A methionine on one helix of the target, a hemerythrin HHE cation binding domain protein from Nitratifractor, lies at the center of the binding site. Nonpolar side chains surround it, and a second helix adds several acidic residues. The binder is a 74-residue miniprotein. Nothing here has been tested by assay, and all structures and effects on binding are a model's predictions.

Target sequence: MFSLFEPKQRKLVKQWKKEHEELVILGEKVIGEYVKNNQEATKRYLKKFVDMAVDHLGSEDIEMFKMLRDTDMNDKKVEELIFQFQNSFKDTKMTLMKFLAKYVRDDAQFDEEFFDTFQNILEILKERINYEEDNLYLYLSLS

Starting binder sequence: NKKEELKKEVVKRLKDNQDKSKEEILKELDKLRKKYGVGNDVISVITLEAIPILGLEPVIFEIDGYVVVYPKKR

Backbone model:
Amino acid sequence: MFSLFEPKQRKLVKQWKKEHEELVILGEKVIGEYVKNNQEATKRYLKKFVDMAVDHLGSEDIEMFKMLRDTDMNDKKVEELIFQFQNSFKDTKMTLMKFLAKYVRDDAQFDEEFFDTFQNILEILKERINYEEDNLYLYLSLS
Amino acid sequence: NKKEELKKEVVKRLKDNQDKSKEEILKELDKLRKKYGVGNDVISVITLEAIPILGLEPVIFEIDGYVVVYPKKR
Repeated sequence: MFSLFEPKQRKLVKQWKKEHEELVILGEKVIGEYVKNNQEATKRYLKKFVDMAVDHLGSEDIEMFKMLRDTDMNDKKVEELIFQFQNSFKDTKMTLMKFLAKYVRDDAQFDEEFFDTFQNILEILKERINYEEDNLYLYLSLS
Repeated sequence: NKKEELKKEVVKRLKDNQDKSKEEILKELDKLRKKYGVGNDVISVITLEAIPILGLEPVIFEIDGYVVVYPKKR
């Protein structure tokens, strides 16, 4: 009867998967508007992307790891998964924050460095999304 | 919503503590992180958004594998 006791868990995973789809769509819209040379639309979609990413990260940082630790899985295995997930993005966090500091400002101009860096960020996001859905969310949905 | 409230508190704390040391400012930000129950990445991004509101520039660096953000001192 574990499914009857986890409506919040299923609801959160469903919400996070929807947020993943929306984040990818927003990221592709940023790229699309940049390619069209539409600086104002690029800025609007970038701000929406960042806003949604912050909300998504906040929800996962608090709820996903708490729920993983509450599963019937071996605690050591769960802690190793969480640690490896958090460490896999350590080296890119500095690049991401410097990118945000430069390009999330109201007066930002979106140049070739923006385009190259954002494409890399979007690919890293997609890798994180796949890892979460294939490895972490799977554990939450099987419990 | 919680994110907007957190950003407003970050702006106020940064404004009220401009004369404080780096360590004191980071401690205030960590108090807000804990109060709102968010992770280090979330508080760092919100701080990046808050700093320009005060007309300040960010400093970004790494401590113990965590990326931290605070306003540049003159």

In the starting design, the methionine, target M97, meets S44, V45 and L48 of the binder's third helix, I60 of its first strand and V67 of its second. Salt bridges join binder K3 to target D51 and D55, and binder D41 to target K93. Each design is made from the best design so far and compared with it.

The first design combines L48→F in the third helix with E62→Y in the first strand, and predicted affinity falls sharply. Binder L48 originally rests against target M97, L100 and A101, while E62 only grazes target M94. The variant cannot be placed reliably on the target. Phenylalanine may be too bulky for the leucine's niche, but either change could be responsible.

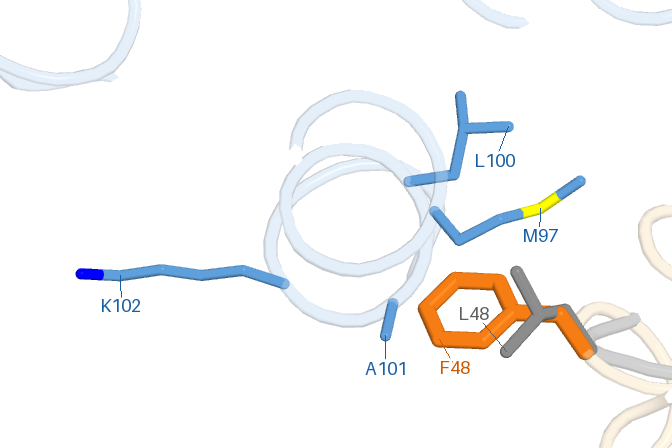
L48→F is overlaid on the earlier pose near target M97, L100 and A101, with the old side chain gray, the new one orange and target residues blue. Dashes in these pictures mark polar contacts in a single prediction; some don't hold up in repeat predictions, and the text doesn't count them.

The loop change E57→Q is predicted to be strongly deleterious. Binder E57 lies just within reach of target R105, and with glutamine there is no dependable model of the complex. Removing the negative charge may cost an attraction to the arginine, although so slight a contact hardly explains so large an effect.

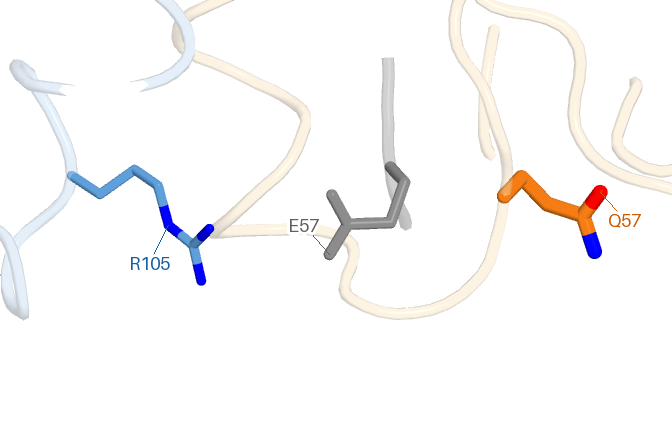
E57→Q is overlaid on the earlier pose beside target R105.

With P58→Y in the first strand, predicted binding is much weaker. The proline makes only glancing contact with target A101, and the variant's position on the target is uncertain. Proline may help shape the start of the strand, or there may be no room for a tyrosine ring.

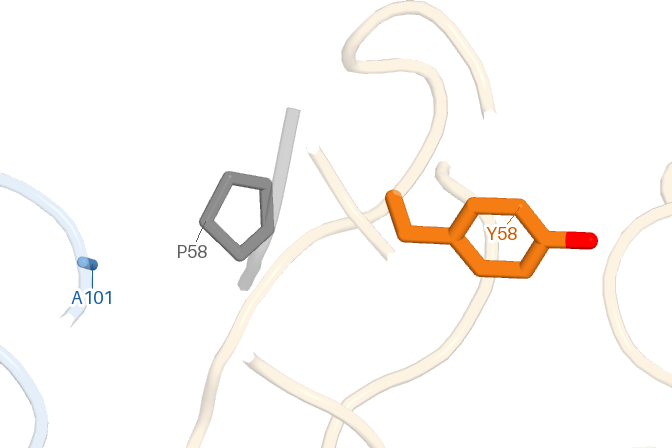
P58→Y is shown on the earlier pose next to target A101.

The change D41→I, in the third helix, makes predicted affinity fall steeply. The aspartate lies against target K93 and forms a salt bridge with it, despite the nearby negative charge of target D61. No reliable arrangement emerges for isoleucine, which gives up the charge pair and, being short and branched, presumably offers too little in return.

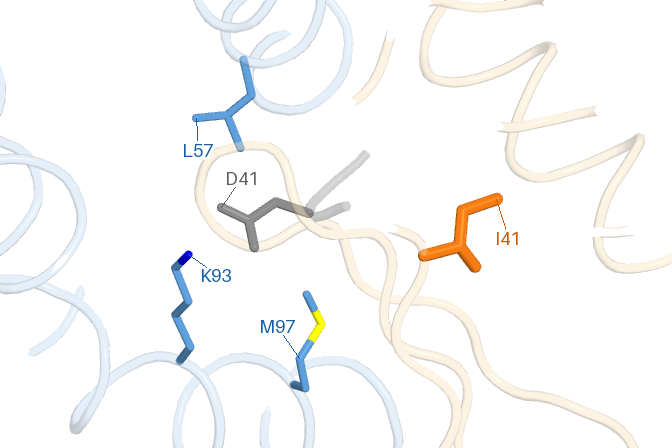
D41→I is overlaid on the earlier pose among target L57, K93 and M97.

In the second strand, V67→R is predicted to be highly deleterious. The valine sits against target K93 and M97, whereas the arginine variant has no well-defined binding mode. A long, positive side chain probably fits poorly between a lysine and a methionine.

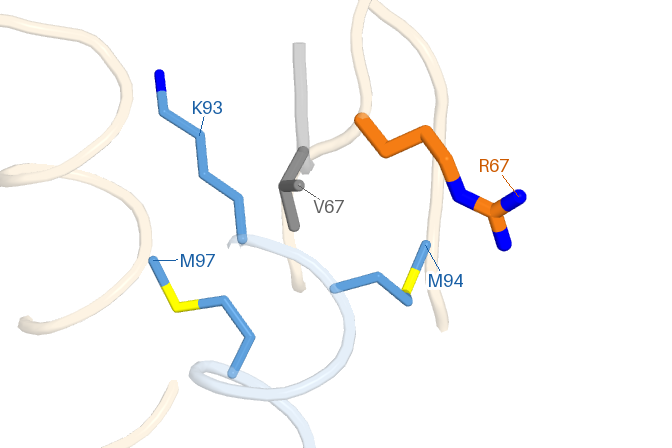
V67→R is shown on the earlier pose with target K93, M94 and M97.

With G39→Y, in the loop before the third helix, predicted affinity rises. Glycine has no lasting contact with the target, while tyrosine lies across target G58, S59 and I62. Because G58 has no side chain, it likely leaves a flat patch of helix that a ring can cover. Elsewhere, binder D41 gains contact with target M97, and binder K7 comes near the like charge of target K47. This becomes the best design so far.

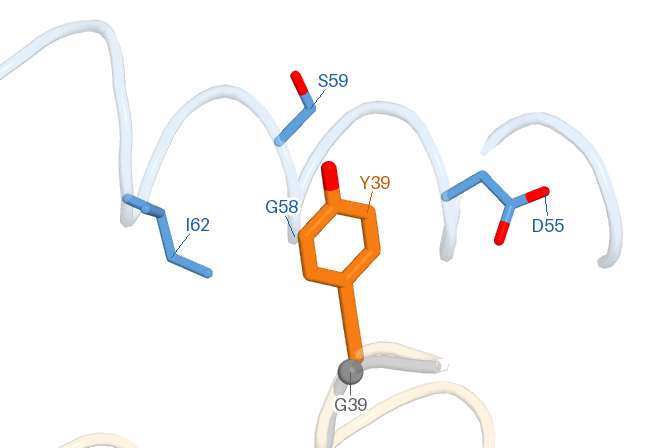
G39→Y is shown by target G58, S59 and I62, with the old binder overlaid on the new pose.

Pairing K3→H in the first helix with Y39→H makes predicted binding weaker. Binder H3 touches target D51 and D55, but a hydrogen bond replaces the salt bridge to D55. Binder H39 keeps target G58 and hydrogen bonds to D61, while letting go of S59 and I62. Binder D41 also loses target M97. The new hydrogen bonds apparently do not repay these losses, though the cost cannot be assigned to either change.

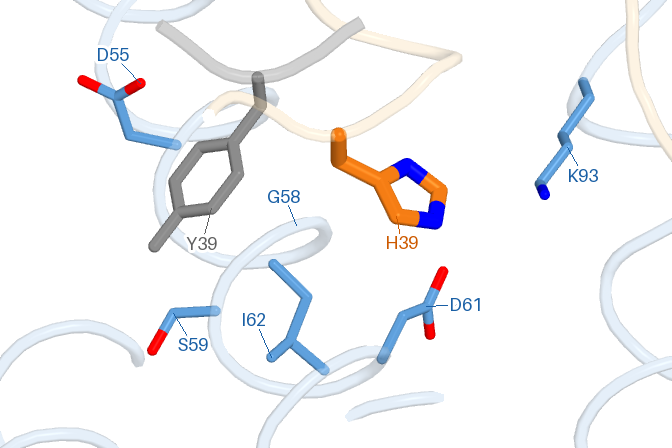
Y39→H is shown with target G58, S59, D61 and I62.

The combination of Y39→I and E62→T is predicted to be strongly deleterious. Beforehand, binder Y39 covers target G58, S59 and I62, and binder E62 skims target K90 and M94. Afterward, the complex is too uncertain to read contacts from. Loss of the ring is a plausible cause, but this design alone does not separate the changes.

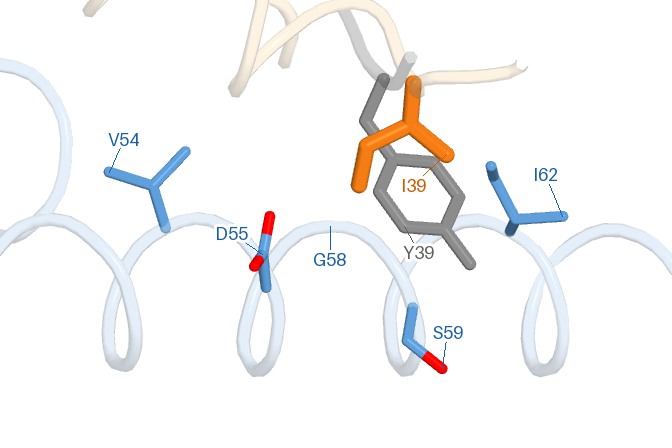
Y39→I is shown near target G58, S59 and I62.

When E62→T is made alone, predicted affinity falls. Threonine keeps a marginal contact with target M94 but no longer reaches K90, so the glutamate may supply a loose attraction to that lysine. The fall is smaller than for the preceding pair, suggesting that Y39→I adds a cost there.

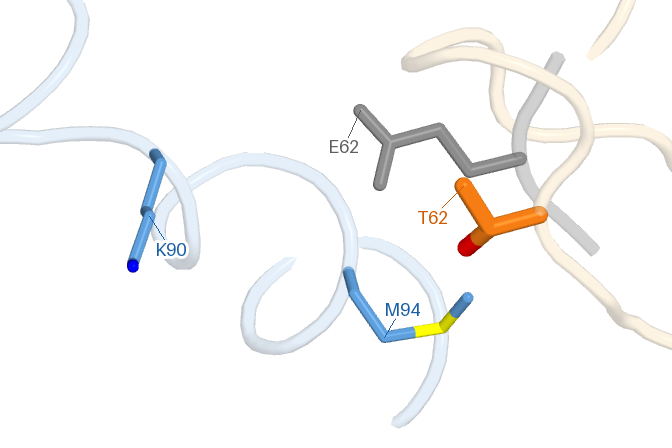
E62→T is shown beside target K90 and M94.

A design carrying S44→T in the third helix and E62→R has much weaker predicted binding. Binder S44 lightly touches target M97, and E62 is at the fringe of target K90 and M94. The variant cannot be positioned with confidence. An added methyl group could crowd the methionine, or arginine could repel the lysine, and the two effects are not separable.

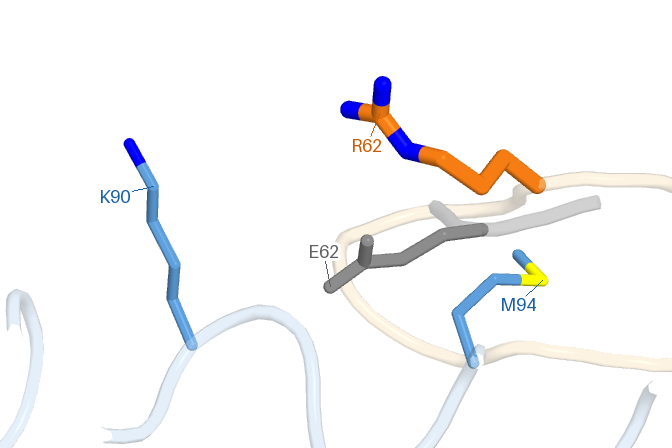
E62→R is overlaid on the earlier pose by target K90 and M94.

The loop change L56→K brings a large fall in predicted affinity. The leucine only brushes target R105, and the lysine variant yields no trustworthy complex. Repulsion from the arginine or a disturbed loop is conceivable, but the contacts do not account for the result.

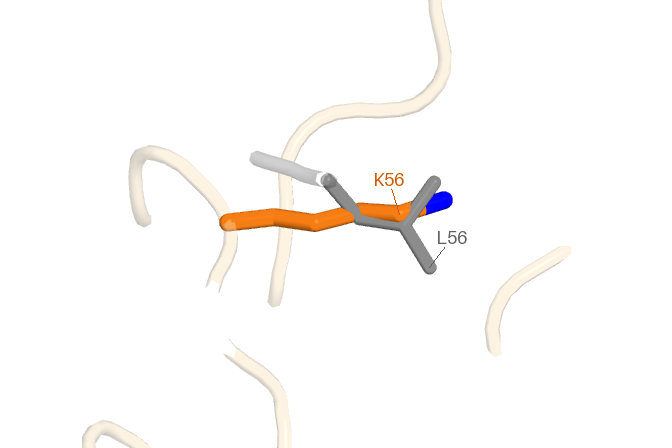
L56→K is shown with no target residue close enough to draw.

In the first helix, K3→Y is predicted to be severely deleterious. Binder K3 forms a salt bridge with target D55, which tyrosine cannot replace, and the variant's placement is unresolved. Together with the design containing H3, this suggests that the acidic patch favors a positive partner.

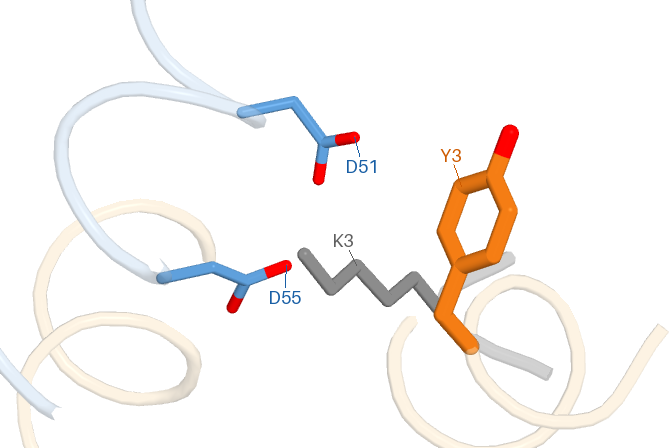
K3→Y is shown on the earlier pose opposite target D51 and D55.

With Y39→I and V67→L together, predicted binding is weaker. Binder I39 keeps target G58 and I62 but misses S59, while L67 meets target K93 and M97 as valine does. Binder D41 loses target M97, and binder V45 loses target L100. Reduced coverage by the loop or a shift caused by the larger leucine could each contribute.

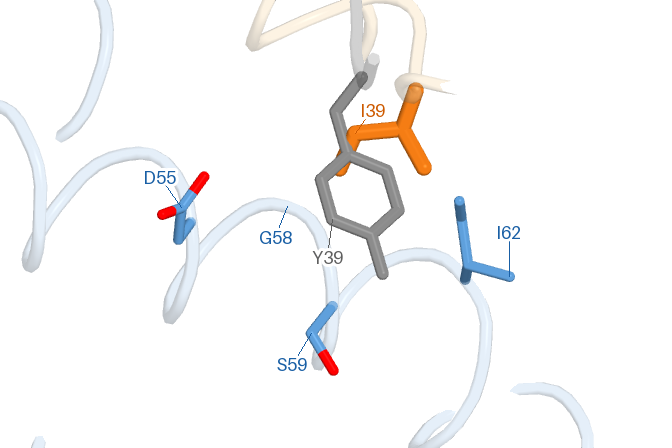
Y39→I is shown alongside target D55, G58, S59 and I62.

In the third helix, D41→F is predicted to be strongly beneficial. Phenylalanine gives up the salt bridge to target K93 but stays against K93 and M97, and adds V54, L57 and L96. It also removes a negative charge from beside target D61. Since isoleucine removes that charge too, the gain probably comes from the ring's reach and shape, which suit the nonpolar groove between the target helices.

Elsewhere, binder Y39 gains contact and a hydrogen bond with target E63, and binder E62 approaches the like charge of target D91. Binder K7 moves away from target K47, and binder P52 loses target R105. The design with Y39 and F41 is now the best design so far.

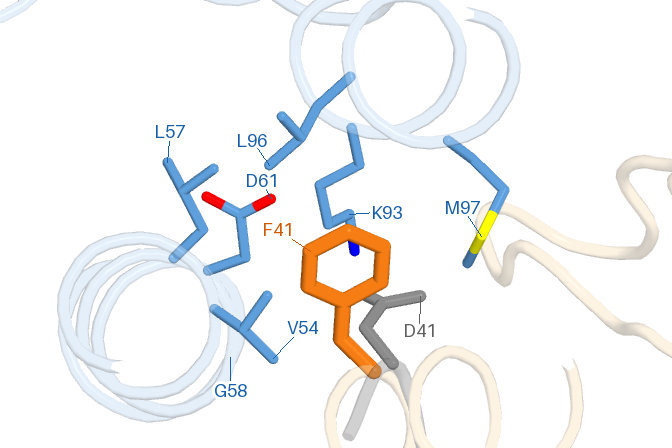
D41→F is shown among target V54, L57, K93, L96 and M97.

The change V67→Y makes predicted affinity fall. Tyrosine retains the valine's contacts with target K93, M94 and M97 and adds a hydrogen bond to the backbone of K90, while binder E62 no longer sits near target D91. However, binder V45 and V69 both lose target M97. The larger side chain seems to hold its neighbors away from the methionine.

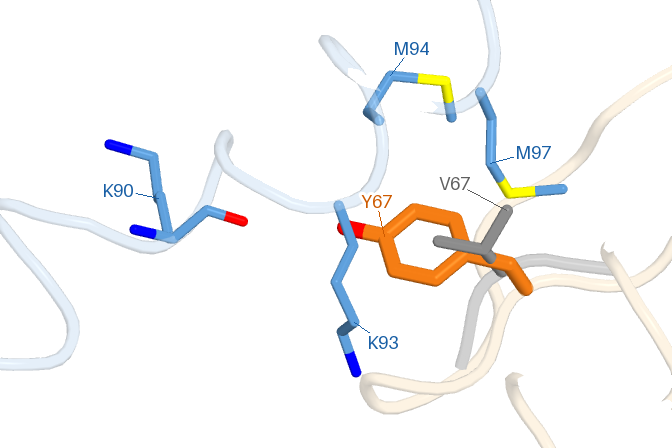
V67→Y is shown with target K90, K93, M94 and M97.

Combining V45→L in the third helix with F61→L in the first strand is predicted to be deleterious. Binder V45 spans target V54, M97 and L100, whereas leucine meets V50 and V54, on just one target helix. Binder position 61 remains in faint contact with target M94. The salt bridge from binder K3 to target D51 disappears, as do the contacts of binder Y39 with target E63. The contacts point toward V45→L, but no design isolates it.

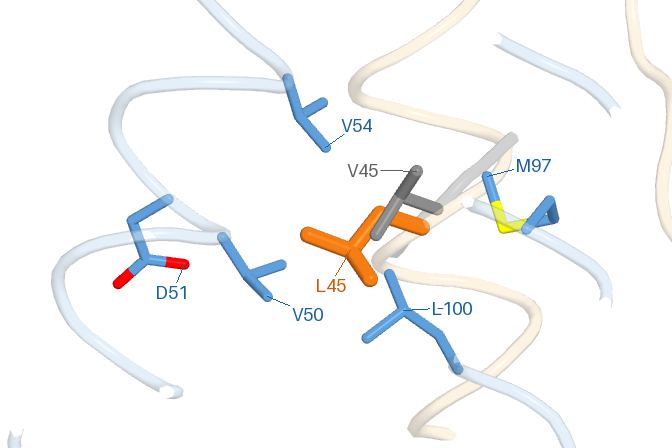
V45→L is shown near target V50, V54, M97 and L100.

With P52→A in the third helix and F61→E, predicted binding is stronger. Proline has no persistent target contact, and alanine just reaches target V104 and R105. Binder position 61 grazes target M94 both before and after. Alanine may allow a more regular helix, but the contacts explain little and neither change can be credited alone. Both are kept.

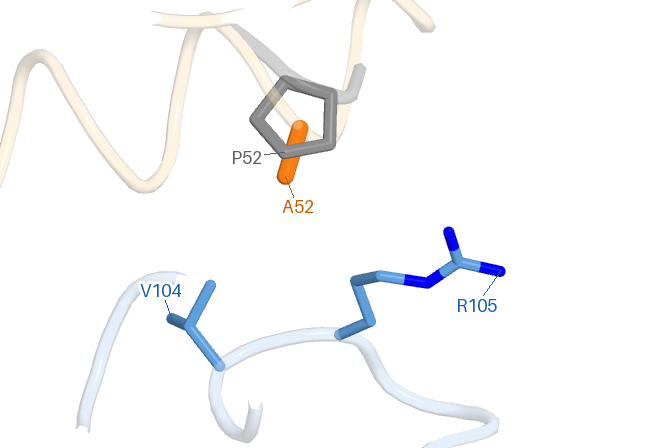
P52→A is shown beside target V104 and R105.

The best design overall carries G39→Y, D41→F, P52→A and F61→E. Its predicted binding is much stronger than that of the starting design, and its interface is modelled with confidence.

Final binder sequence: NKKEELKKEVVKRLKDNQDKSKEEILKELDKLRKKYGVYNFVISVITLEAIAILGLEPVIEEIDGYVVVYPKKR

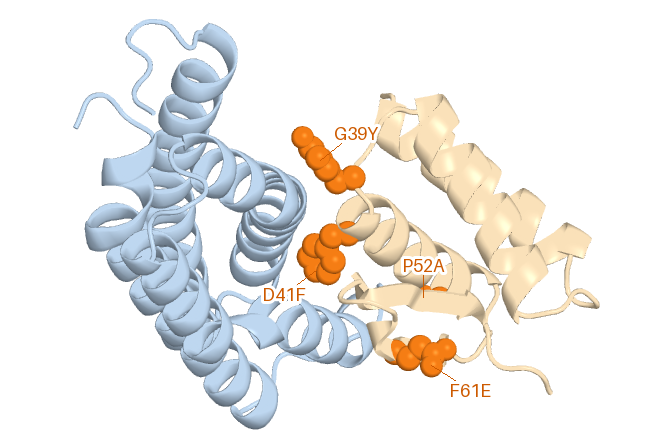
The final complex is shown with the target pale blue, the binder pale orange and the side chains that differ from the start as orange spheres.

The predictions favor a binder that surrounds target M97 with closely fitted nonpolar side chains, here F41, V45, L48, I60, V67 and V69. Aromatic rings suit two binder positions: phenylalanine at 41 reaches between the target helices toward V54, L57 and L96, and tyrosine at 39 covers the surface around target G58 and hydrogen bonds to E63. At the rim, the preferred arrangement has lysine at binder position 3 facing target D51 and D55. Alanine at 52 and glutamate at 61 are supported only as a pair.

The predictions disfavor arginine or tyrosine at binder position 67, isoleucine at 41 and loss of the positive charge at 3. Larger side chains at 44, 45 and 48 and smaller ones at 39 also accompany weaker predicted binding, although those substitutions occur only alongside other changes. Binder L56, E57, P58 and E62 are best retained on this evidence: their contact with the target is slight, yet each replacement tried lowers predicted affinity.